Recognition of a bacterial DNA polymerase beta domain protein by a nanobody

The target was a bacterial DNA polymerase beta domain protein region, possibly a single domain of a larger protein.

Target sequence: MAVEQATIFKTPGADDPALAEIVRRLVEAYQPERIYLFGSVARGDAGAHSDYDLLVVVPDDAPLERRRSKLAYEALRGTGTAADVLVCTRSYFEDRRLLKASLPGTVQREGRLLHGA

Its binding site consisted of a largely hydrophobic strand with neighbouring helices and loops that carried basic and aromatic side chains. The binder was a nanobody of 125 residues, numbered here sequentially rather than by an antibody scheme.

Starting binder sequence: QVQLQESGGGLVQAGGSLRLSCAASGRTSSINAMGWFRKAPGKEREFVAAIDWGDGDTYYADSVKGRFAFSRDNAKNTVYLQMNSLKPEDTAVYYCVARPIYTRSFSNELYYDYWGQGTQVTVSS

This is the structural model for those sequences.
Amino acid sequence: MAVEQATIFKTPGADDPALAEIVRRLVEAYQPERIYLFGSVARGDAGAHSDYDLLVVVPDDAPLERRRSKLAYEALRGTGTAADVLVCTRSYFEDRRLLKASLPGTVQREGRLLHGA
Amino acid sequence: QVQLQESGGGLVQAGGSLRLSCAASGRTSSINAMGWFRKAPGKEREFVAAIDWGDGDTYYADSVKGRFAFSRDNAKNTVYLQMNSLKPEDTAVYYCVARPIYTRSFSNELYYDYWGQGTQVTVSS
Repeated sequence: MAVEQATIFKTPGADDPALAEIVRRLVEAYQPERIYLFGSVARGDAGAHSDYDLLVVVPDDAPLERRRSKLAYEALRGTGTAADVLVCTRSYFEDRRLLKASLPGTVQREGRLLHGA
Repeated sequence: QVQLQESGGGLVQAGGSLRLSCAASGRTSSINAMGWFRKAPGKEREFVAAIDWGDGDTYYADSVKGRFAFSRDNAKNTVYLQMNSLKPEDTAVYYCVARPIYTRSFSNELYYDYWGQGTQVTVSS
């Protein structure tokens, strides 16, 4: 009787080495308060080659260079993984997280927290 | 809060030109991109053009590339859309937009928090 291989459920950051590396690099680059996964991968309806959608939440007093989306492009160079990285301040996120037709509201409803508290 | 005021719309014959303006006021230091969307009757809103506030790079929908030119006047917190070689298909209400978030995606209307009232552009054949 053959032993069936156990099916390991993929979770954001833990069972996805590509995502874990992306998070590690974004933490180094942005020193963020939080990183959320959202979009089709967070909802669980992504195809095998879907992009990661990530929201990086930085402190309101973060220096401008640590708030620019270009920093994500530089930080993720060479990973070979398609990631769409959005950056906002803490106050932007908190002011909008209950608004249904907003990016923070979408992330609050459908997102998964990958870094921070 | 940011307020956006469009101007420069009107009626023009096909092949003509118009220049739209959008002046931003209020907490304008929070703006990281500005742009234009348009809405024609019976169609969904569509992206037209945007400018990254930090580096000044411009982005265009394929349907307007080479005909429209986006520029800004830093001293007046104002952006301009020069629309040349206008076609009847360009007829729409044009909305100035602005956002405080940082992203490389300029065409997703969900990412723009601030919207003007719109200005009508009508291109007659």

All structures and binding effects described here came from computation, not experiment.

At the start, CDR3 supplied most of the interface. Binder Tyr102 formed a backbone hydrogen bond with target Val87, binder Thr103 and Tyr111 lay against target Leu86, and binder Pro100, Ile101 and Asp113 gathered around target Tyr92. From CDR2, Asp55 paired with target Lys70. Each trial made substitutions in the best binder so far, called the parent.

Trial 1. Tyr102Asp + Asp113Leu, when compared with the parent, produced looser predicted binding. Binder Tyr102 had rested against target Leu64, Arg67, Arg68 and Val87, while binder Asp113 had made a hydrogen bond to target Tyr92 and a salt bridge to Arg96. The variant could not be placed reliably on the target, and neither substitution could be blamed separately. Both were discarded.

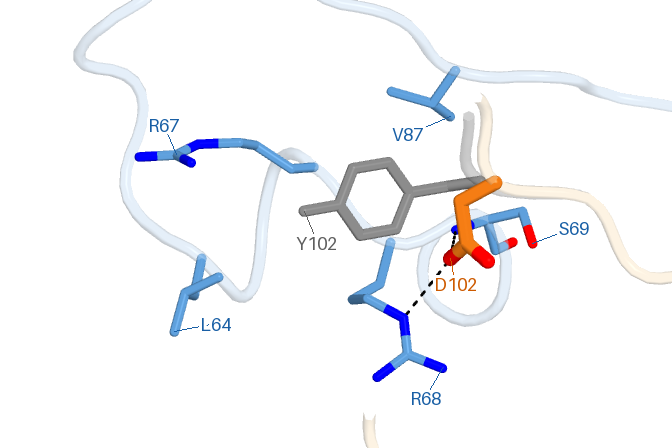
Binder Tyr102Asp, with the old side chain in gray, the new one in orange, and target Leu64, Arg67, Arg68 and Val87 in blue. Each close-up shows one of several predicted models, with close polar atoms joined by dashes; the text counts only contacts that most of the models share.

Trial 2. The complex with the Arg104Leu variant was predicted to be tighter than that with the parent. The arginine had lain against target Tyr73, whereas the leucine settled against target Ser69 and Lys70, and binder Asp57 gained a salt bridge to that lysine. Removing a positive charge from beside a basic patch probably helped. This variant became the parent.

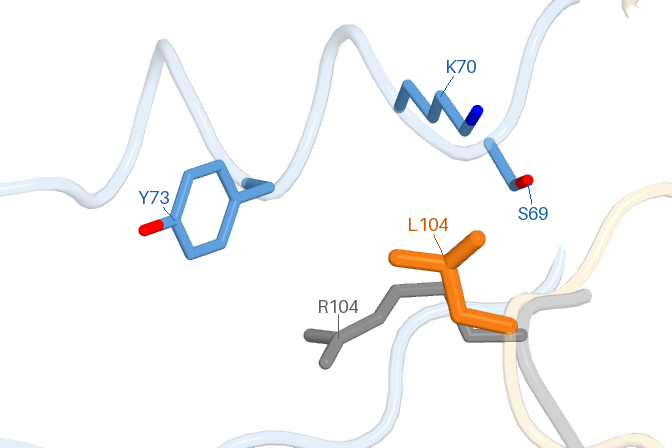
Binder Arg104Leu with target Ser69, Lys70 and Tyr73.

Trial 3. For Asp113Tyr, the model returned greatly impaired binding. The aspartate had engaged target Tyr92 and Arg96, and with tyrosine no dependable binding geometry emerged. A neutral phenol cannot replace a carboxylate in an ion pair, which may explain the loss. The parent was retained.

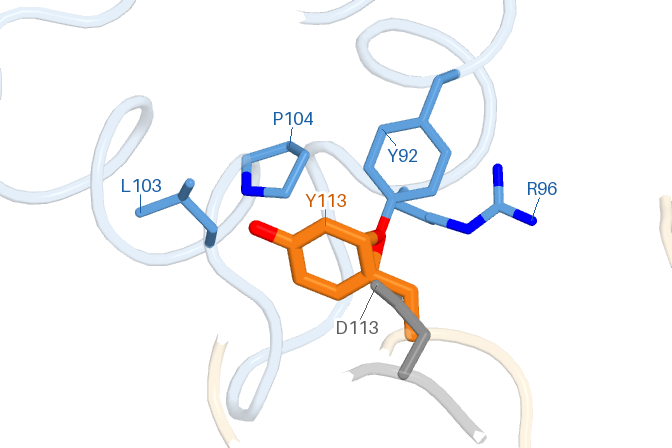
Binder Asp113Tyr with target Tyr92, Arg96, Leu103 and Pro104.

Trial 4. With Thr103Val, predicted binding went down. Valine has nearly the shape of threonine, and it kept the contact with target Leu86 while adding a backbone hydrogen bond to target Ser69. The contacts therefore did not explain the decline. Threonine stayed.

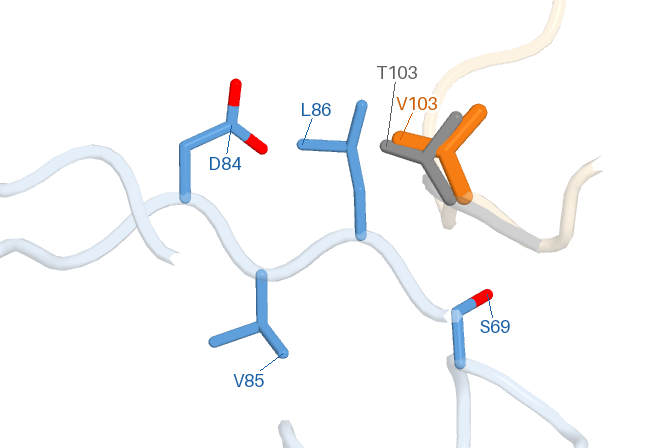
Binder Thr103Val with target Ser69, Asp84, Val85 and Leu86.

Trial 5. The computed verdict on Ile101Arg was, in short, much worse. The isoleucine had occupied a nonpolar surface formed by target Leu86 and Tyr92, and the variant found no well-defined position. A positive charge was probably ill suited to that surface, especially near target Arg96. The substitution was dropped.

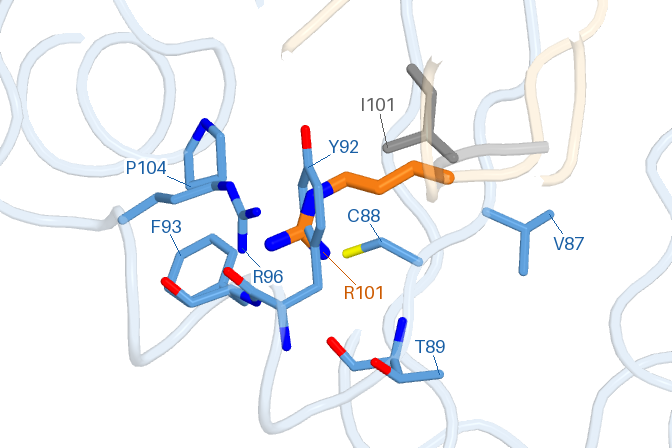
Binder Ile101Arg, overlaid on the parent's pose, with target Cys88, Tyr92, Phe93 and Arg96.

Trial 6. With Pro100Glu, the binder was expected to bind more tightly. Glutamate preserved the proline's contact with target Tyr92 and added a salt bridge to target Arg96. Elsewhere, target Lys70 lost its salt bridges to binder Asp55 and Asp57 and its contact with binder Leu104. The new ion pair apparently outweighed these losses, and Glu100 was carried forward.

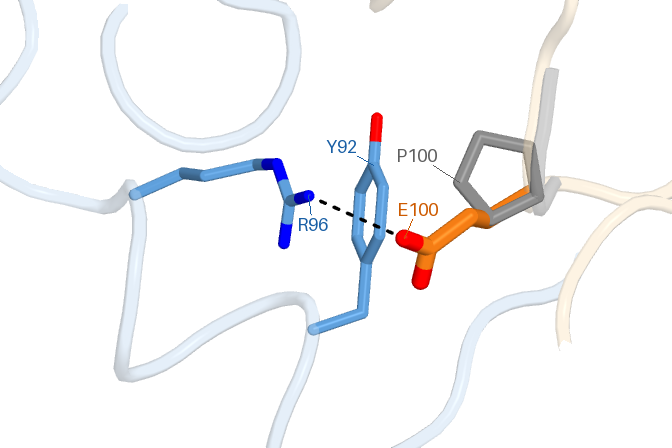
Binder Pro100Glu with target Tyr92 and Arg96.

Trial 7. Tyr111Lys + Tyr114Phe produced far looser modelled binding than the parent showed. Binder Tyr111 had covered target Leu86 and Leu103 and hydrogen-bonded to Asp84, while binder Tyr114 had hydrogen-bonded to target Arg96. No trustworthy complex was obtained for the variant. Either a charge against the leucines or the missing hydroxyl at binder position 114 could have been responsible, and neither substitution was kept.

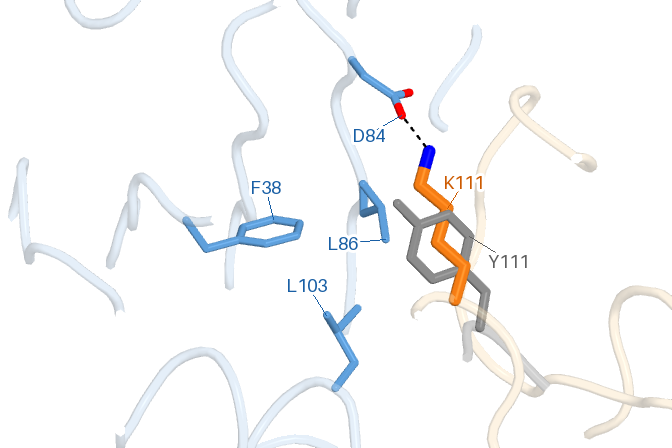
Binder Tyr111Lys with target Phe38, Asp84, Leu86 and Leu103.

Trial 8. The Tyr102Phe complex was predicted to be about as tight as the parent's. Phenylalanine retained the contacts with target Arg67 and Val87, including the backbone bond to the latter. It also reached target Leu64 and Arg68 and made a backbone hydrogen bond to Ser69, without net benefit. The hydroxyl thus seemed dispensable, but the parent stood.

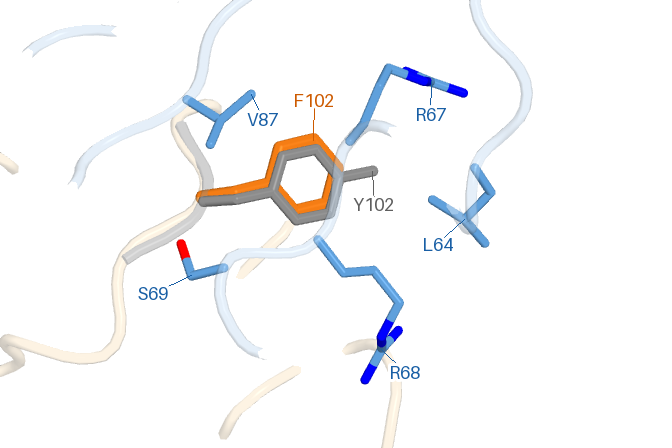
Binder Tyr102Phe with target Leu64, Arg67, Arg68, Ser69 and Val87.

Trial 9. Modelling of Asp113Asn indicated severely impaired binding. Where the aspartate had held target Tyr92 and Arg96, the variant had no credible bound arrangement. Asparagine keeps the size of aspartate and can still form hydrogen bonds, so the result pointed to the negative charge as the important property. Asp113 remained in the binder.

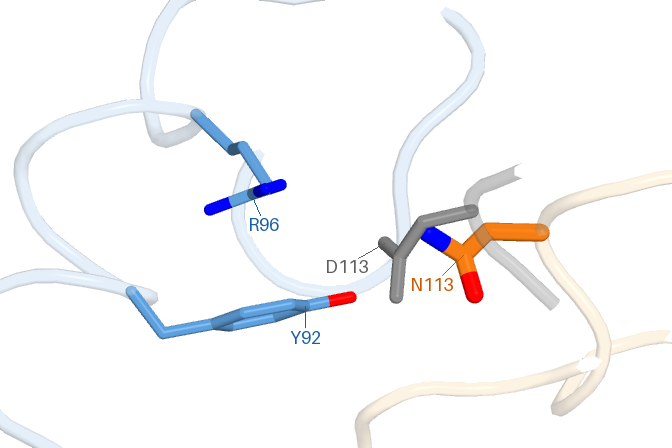
Binder Asp113Asn with target Tyr92 and Arg96.

Trial 10. With Tyr102His, computed binding stayed roughly where it was. Histidine lay against target Arg67 and Arg68 and hydrogen-bonded to the Arg67 backbone. Its packing against target Val87 lapsed, as did the contact of binder Leu104 with target Ser69. The main-chain bond to target Val87 persisted, suggesting that it mattered more than the identity of the ring. The parent was unchanged.

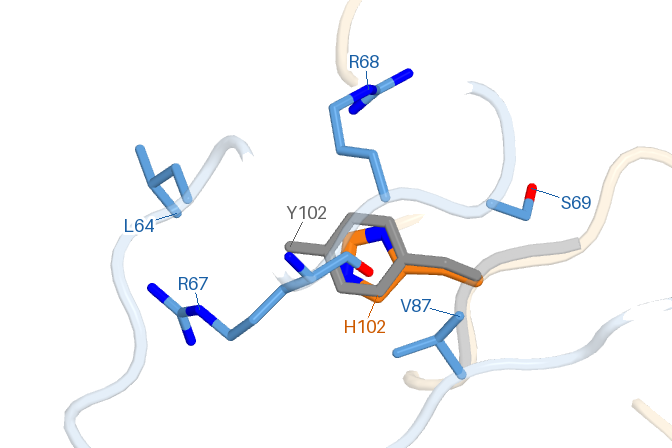
Binder Tyr102His with target Arg67, Arg68, Ser69 and Val87.

Trial 11. The prediction for Gly54Asp + Tyr102Ala was, in a word, better. Binder Gly54 had made no consistent contact, whereas the aspartate formed a salt bridge with target Arg68, and binder Asp55 regained its pairing with target Lys70. Alanine gave up the ring's packing against target Arg67 and Val87 but kept the backbone bond. Improved charge complementarity was a plausible cause, although neither substitution was tested alone. Both entered the parent.

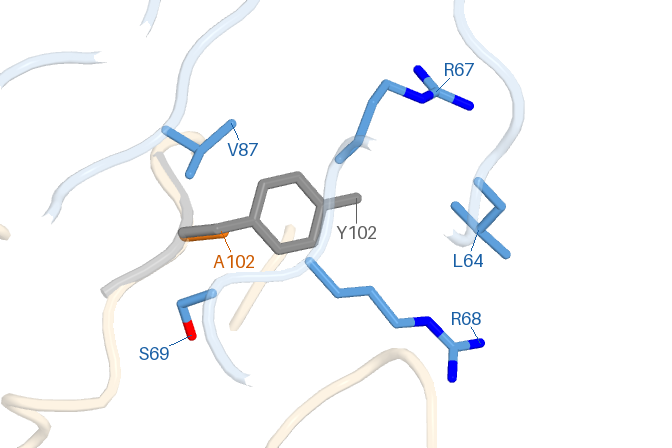
Binder Tyr102Ala with target Arg67, Arg68, Ser69 and Val87.

Trial 12. With Glu100Gln + Asp113Lys, the binder was expected to bind far less tightly. In the parent, both acids touched target Tyr92, and binder Glu100 held the salt bridge to target Arg96. The variant's placement was uncertain. Neutralizing one acid and reversing the other probably made the loop repel that arginine, though their shares could not be separated. The pair was rejected.

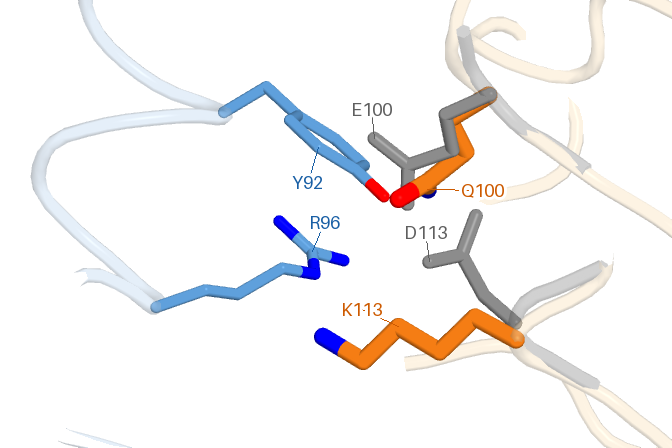
Binder Glu100Gln + Asp113Lys, overlaid on the parent's pose, with target Tyr92 and Arg96.

Trial 13. Asp55Glu, compared with the parent, produced essentially equivalent predicted binding. The longer acid kept the salt bridge to target Lys70, and binder Leu110 picked up contacts with target Ser102 and Leu103. The flexible lysine presumably accommodated either length. Aspartate was retained.

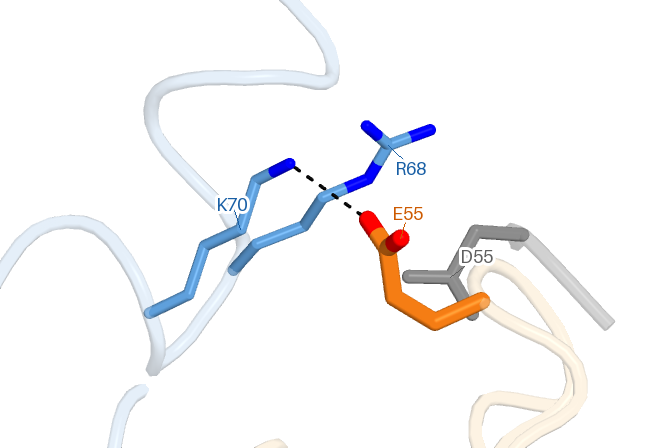
Binder Asp55Glu with target Arg68 and Lys70.

Trial 14. The complex with the Thr103Pro variant was computed to be much weaker than the parent's. The threonine had leaned on target Leu86, and the variant yielded no reliable bound structure. Proline restricts the backbone and lacks an amide hydrogen, so it may have disturbed the adjacent pairing of binder Ala102 with target Val87. It was not adopted.

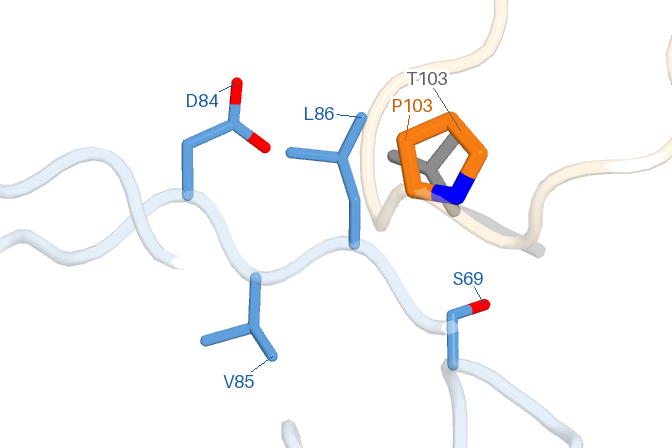
Binder Thr103Pro with target Ser69, Asp84, Val85 and Leu86.

Trial 15. For Asp55Tyr + Tyr111Val, the model gave sharply impaired binding. Binder Tyr55 still touched target Lys70 but could not form the salt bridge, and binder Val111 only grazed target Leu86, which the ring had covered. New contacts from binder Ile101 to target Cys88 and from binder Ala102 to target Ser69 did not compensate. Either loss might have dominated, and the parent was kept.

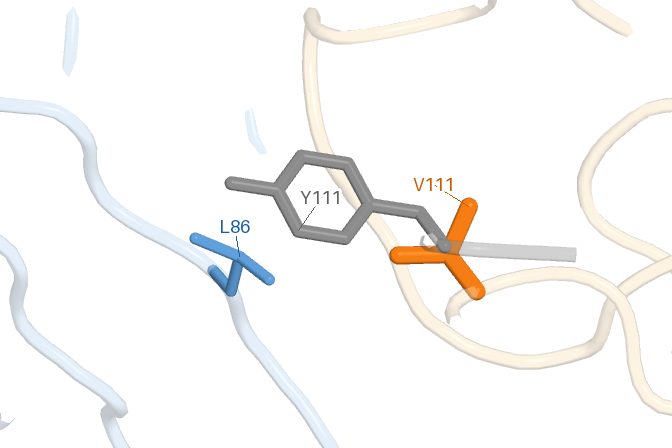
Binder Tyr111Val with target Leu86.

Trial 16. The predicted effect of Ile101Phe was, in brief, about neutral. Phenylalanine maintained the contacts with target Leu86 and Tyr92 and extended to Cys88 and Leu103, while binder Tyr111 recovered its hydrogen bond to target Asp84. Set beside the arginine result, this suggested that nonpolar character mattered more here than exact size. Isoleucine stayed.

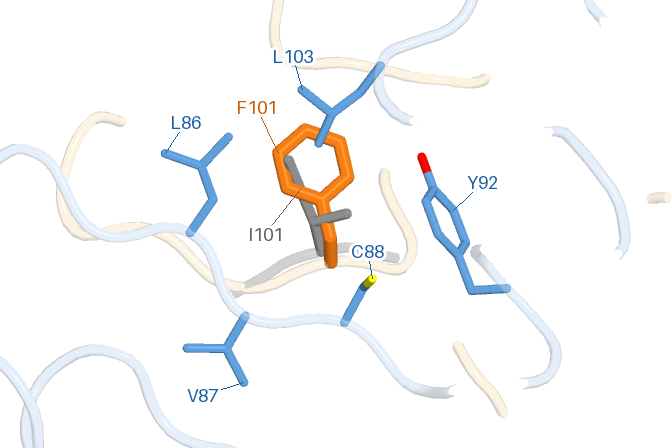
Binder Ile101Phe with target Leu86, Cys88, Tyr92 and Leu103.

Trial 17. With Leu110Phe, the binder was expected to bind more tightly. The leucine had no persistent contact in the parent, whereas phenylalanine lay against target Ser102 and Leu103. Binder Ala102 also gained contact with target Ser69. The broader, more rigid ring probably covered a surface that leucine reached only intermittently. This variant became the parent.

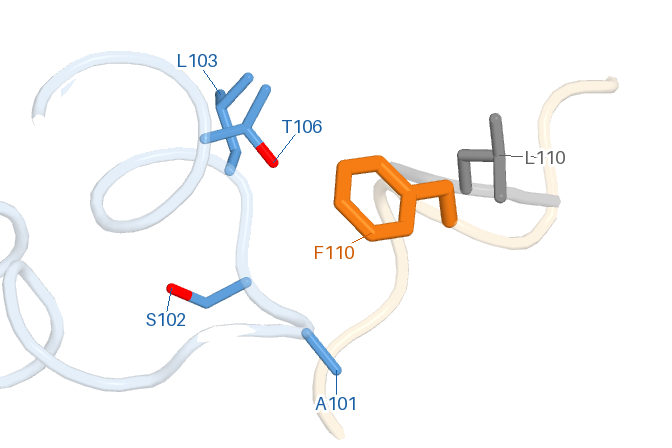
Binder Leu110Phe with target Ala101, Ser102, Leu103 and Thr106.

Trial 18. Asp113Tyr, made in this newer parent, produced far looser predicted binding. The aspartate's hydrogen bond to target Tyr92 and salt bridge to Arg96 disappeared, and the tyrosine made no lasting contact. Binder Glu100 apparently could not stand in for the missing acid. The substitution was discarded.

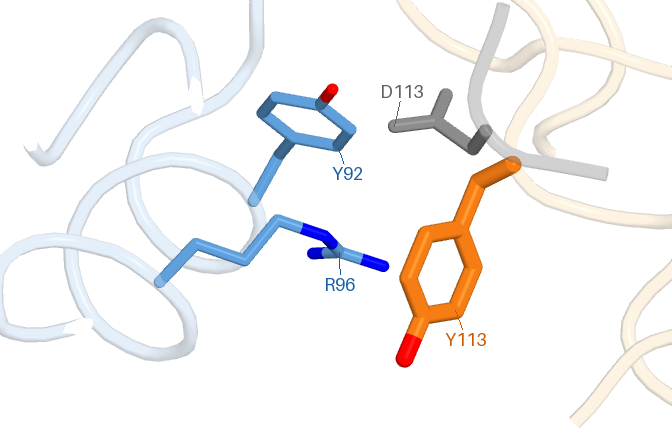
Binder Asp113Tyr with target Tyr92 and Arg96.

The best design was that of trial 17, which combined Gly54Asp + Pro100Glu + Tyr102Ala + Arg104Leu + Leu110Phe. Its predicted binding was far better than that of the starting nanobody, although its interface was modelled with only moderate confidence.

Final binder sequence: QVQLQESGGGLVQAGGSLRLSCAASGRTSSINAMGWFRKAPGKEREFVAAIDWDDGDTYYADSVKGRFAFSRDNAKNTVYLQMNSLKPEDTAVYYCVAREIATLSFSNEFYYDYWGQGTQVTVSS

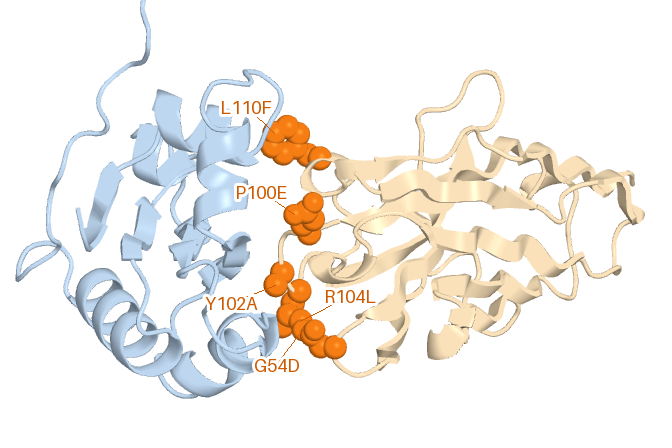
The whole final complex, with the target in pale blue, the binder in pale orange, and side chains that differ from the start as orange spheres.

The predictions favored a binder with a nonpolar centre and acidic flanks. On one flank, target Tyr92 and Arg96 were best met by carboxylates at binder positions 100 and 113, and even asparagine was a poor replacement at 113. On the other, binder Asp52, Asp55 and Asp57 paired with target Lys70, and binder Asp54 lay against target Arg68. Glutamate served about as well at 55, and leucine was preferred to arginine at nearby binder position 104.

In the centre, around target Leu86 and Leu103, the predictions favored isoleucine or phenylalanine at binder position 101, threonine at 103 and phenylalanine at 110. Tyrosine at 111 also appeared worth keeping, though it was replaced only alongside other substitutions. Binder position 102 seemed to contribute chiefly through its backbone bond to target Val87, and accommodated either a ring or, together with Gly54Asp, alanine. The changes to avoid in the binder were loss of the acid at 113, positive charge facing the nonpolar centre or the basic flanks, and valine or especially proline at 103.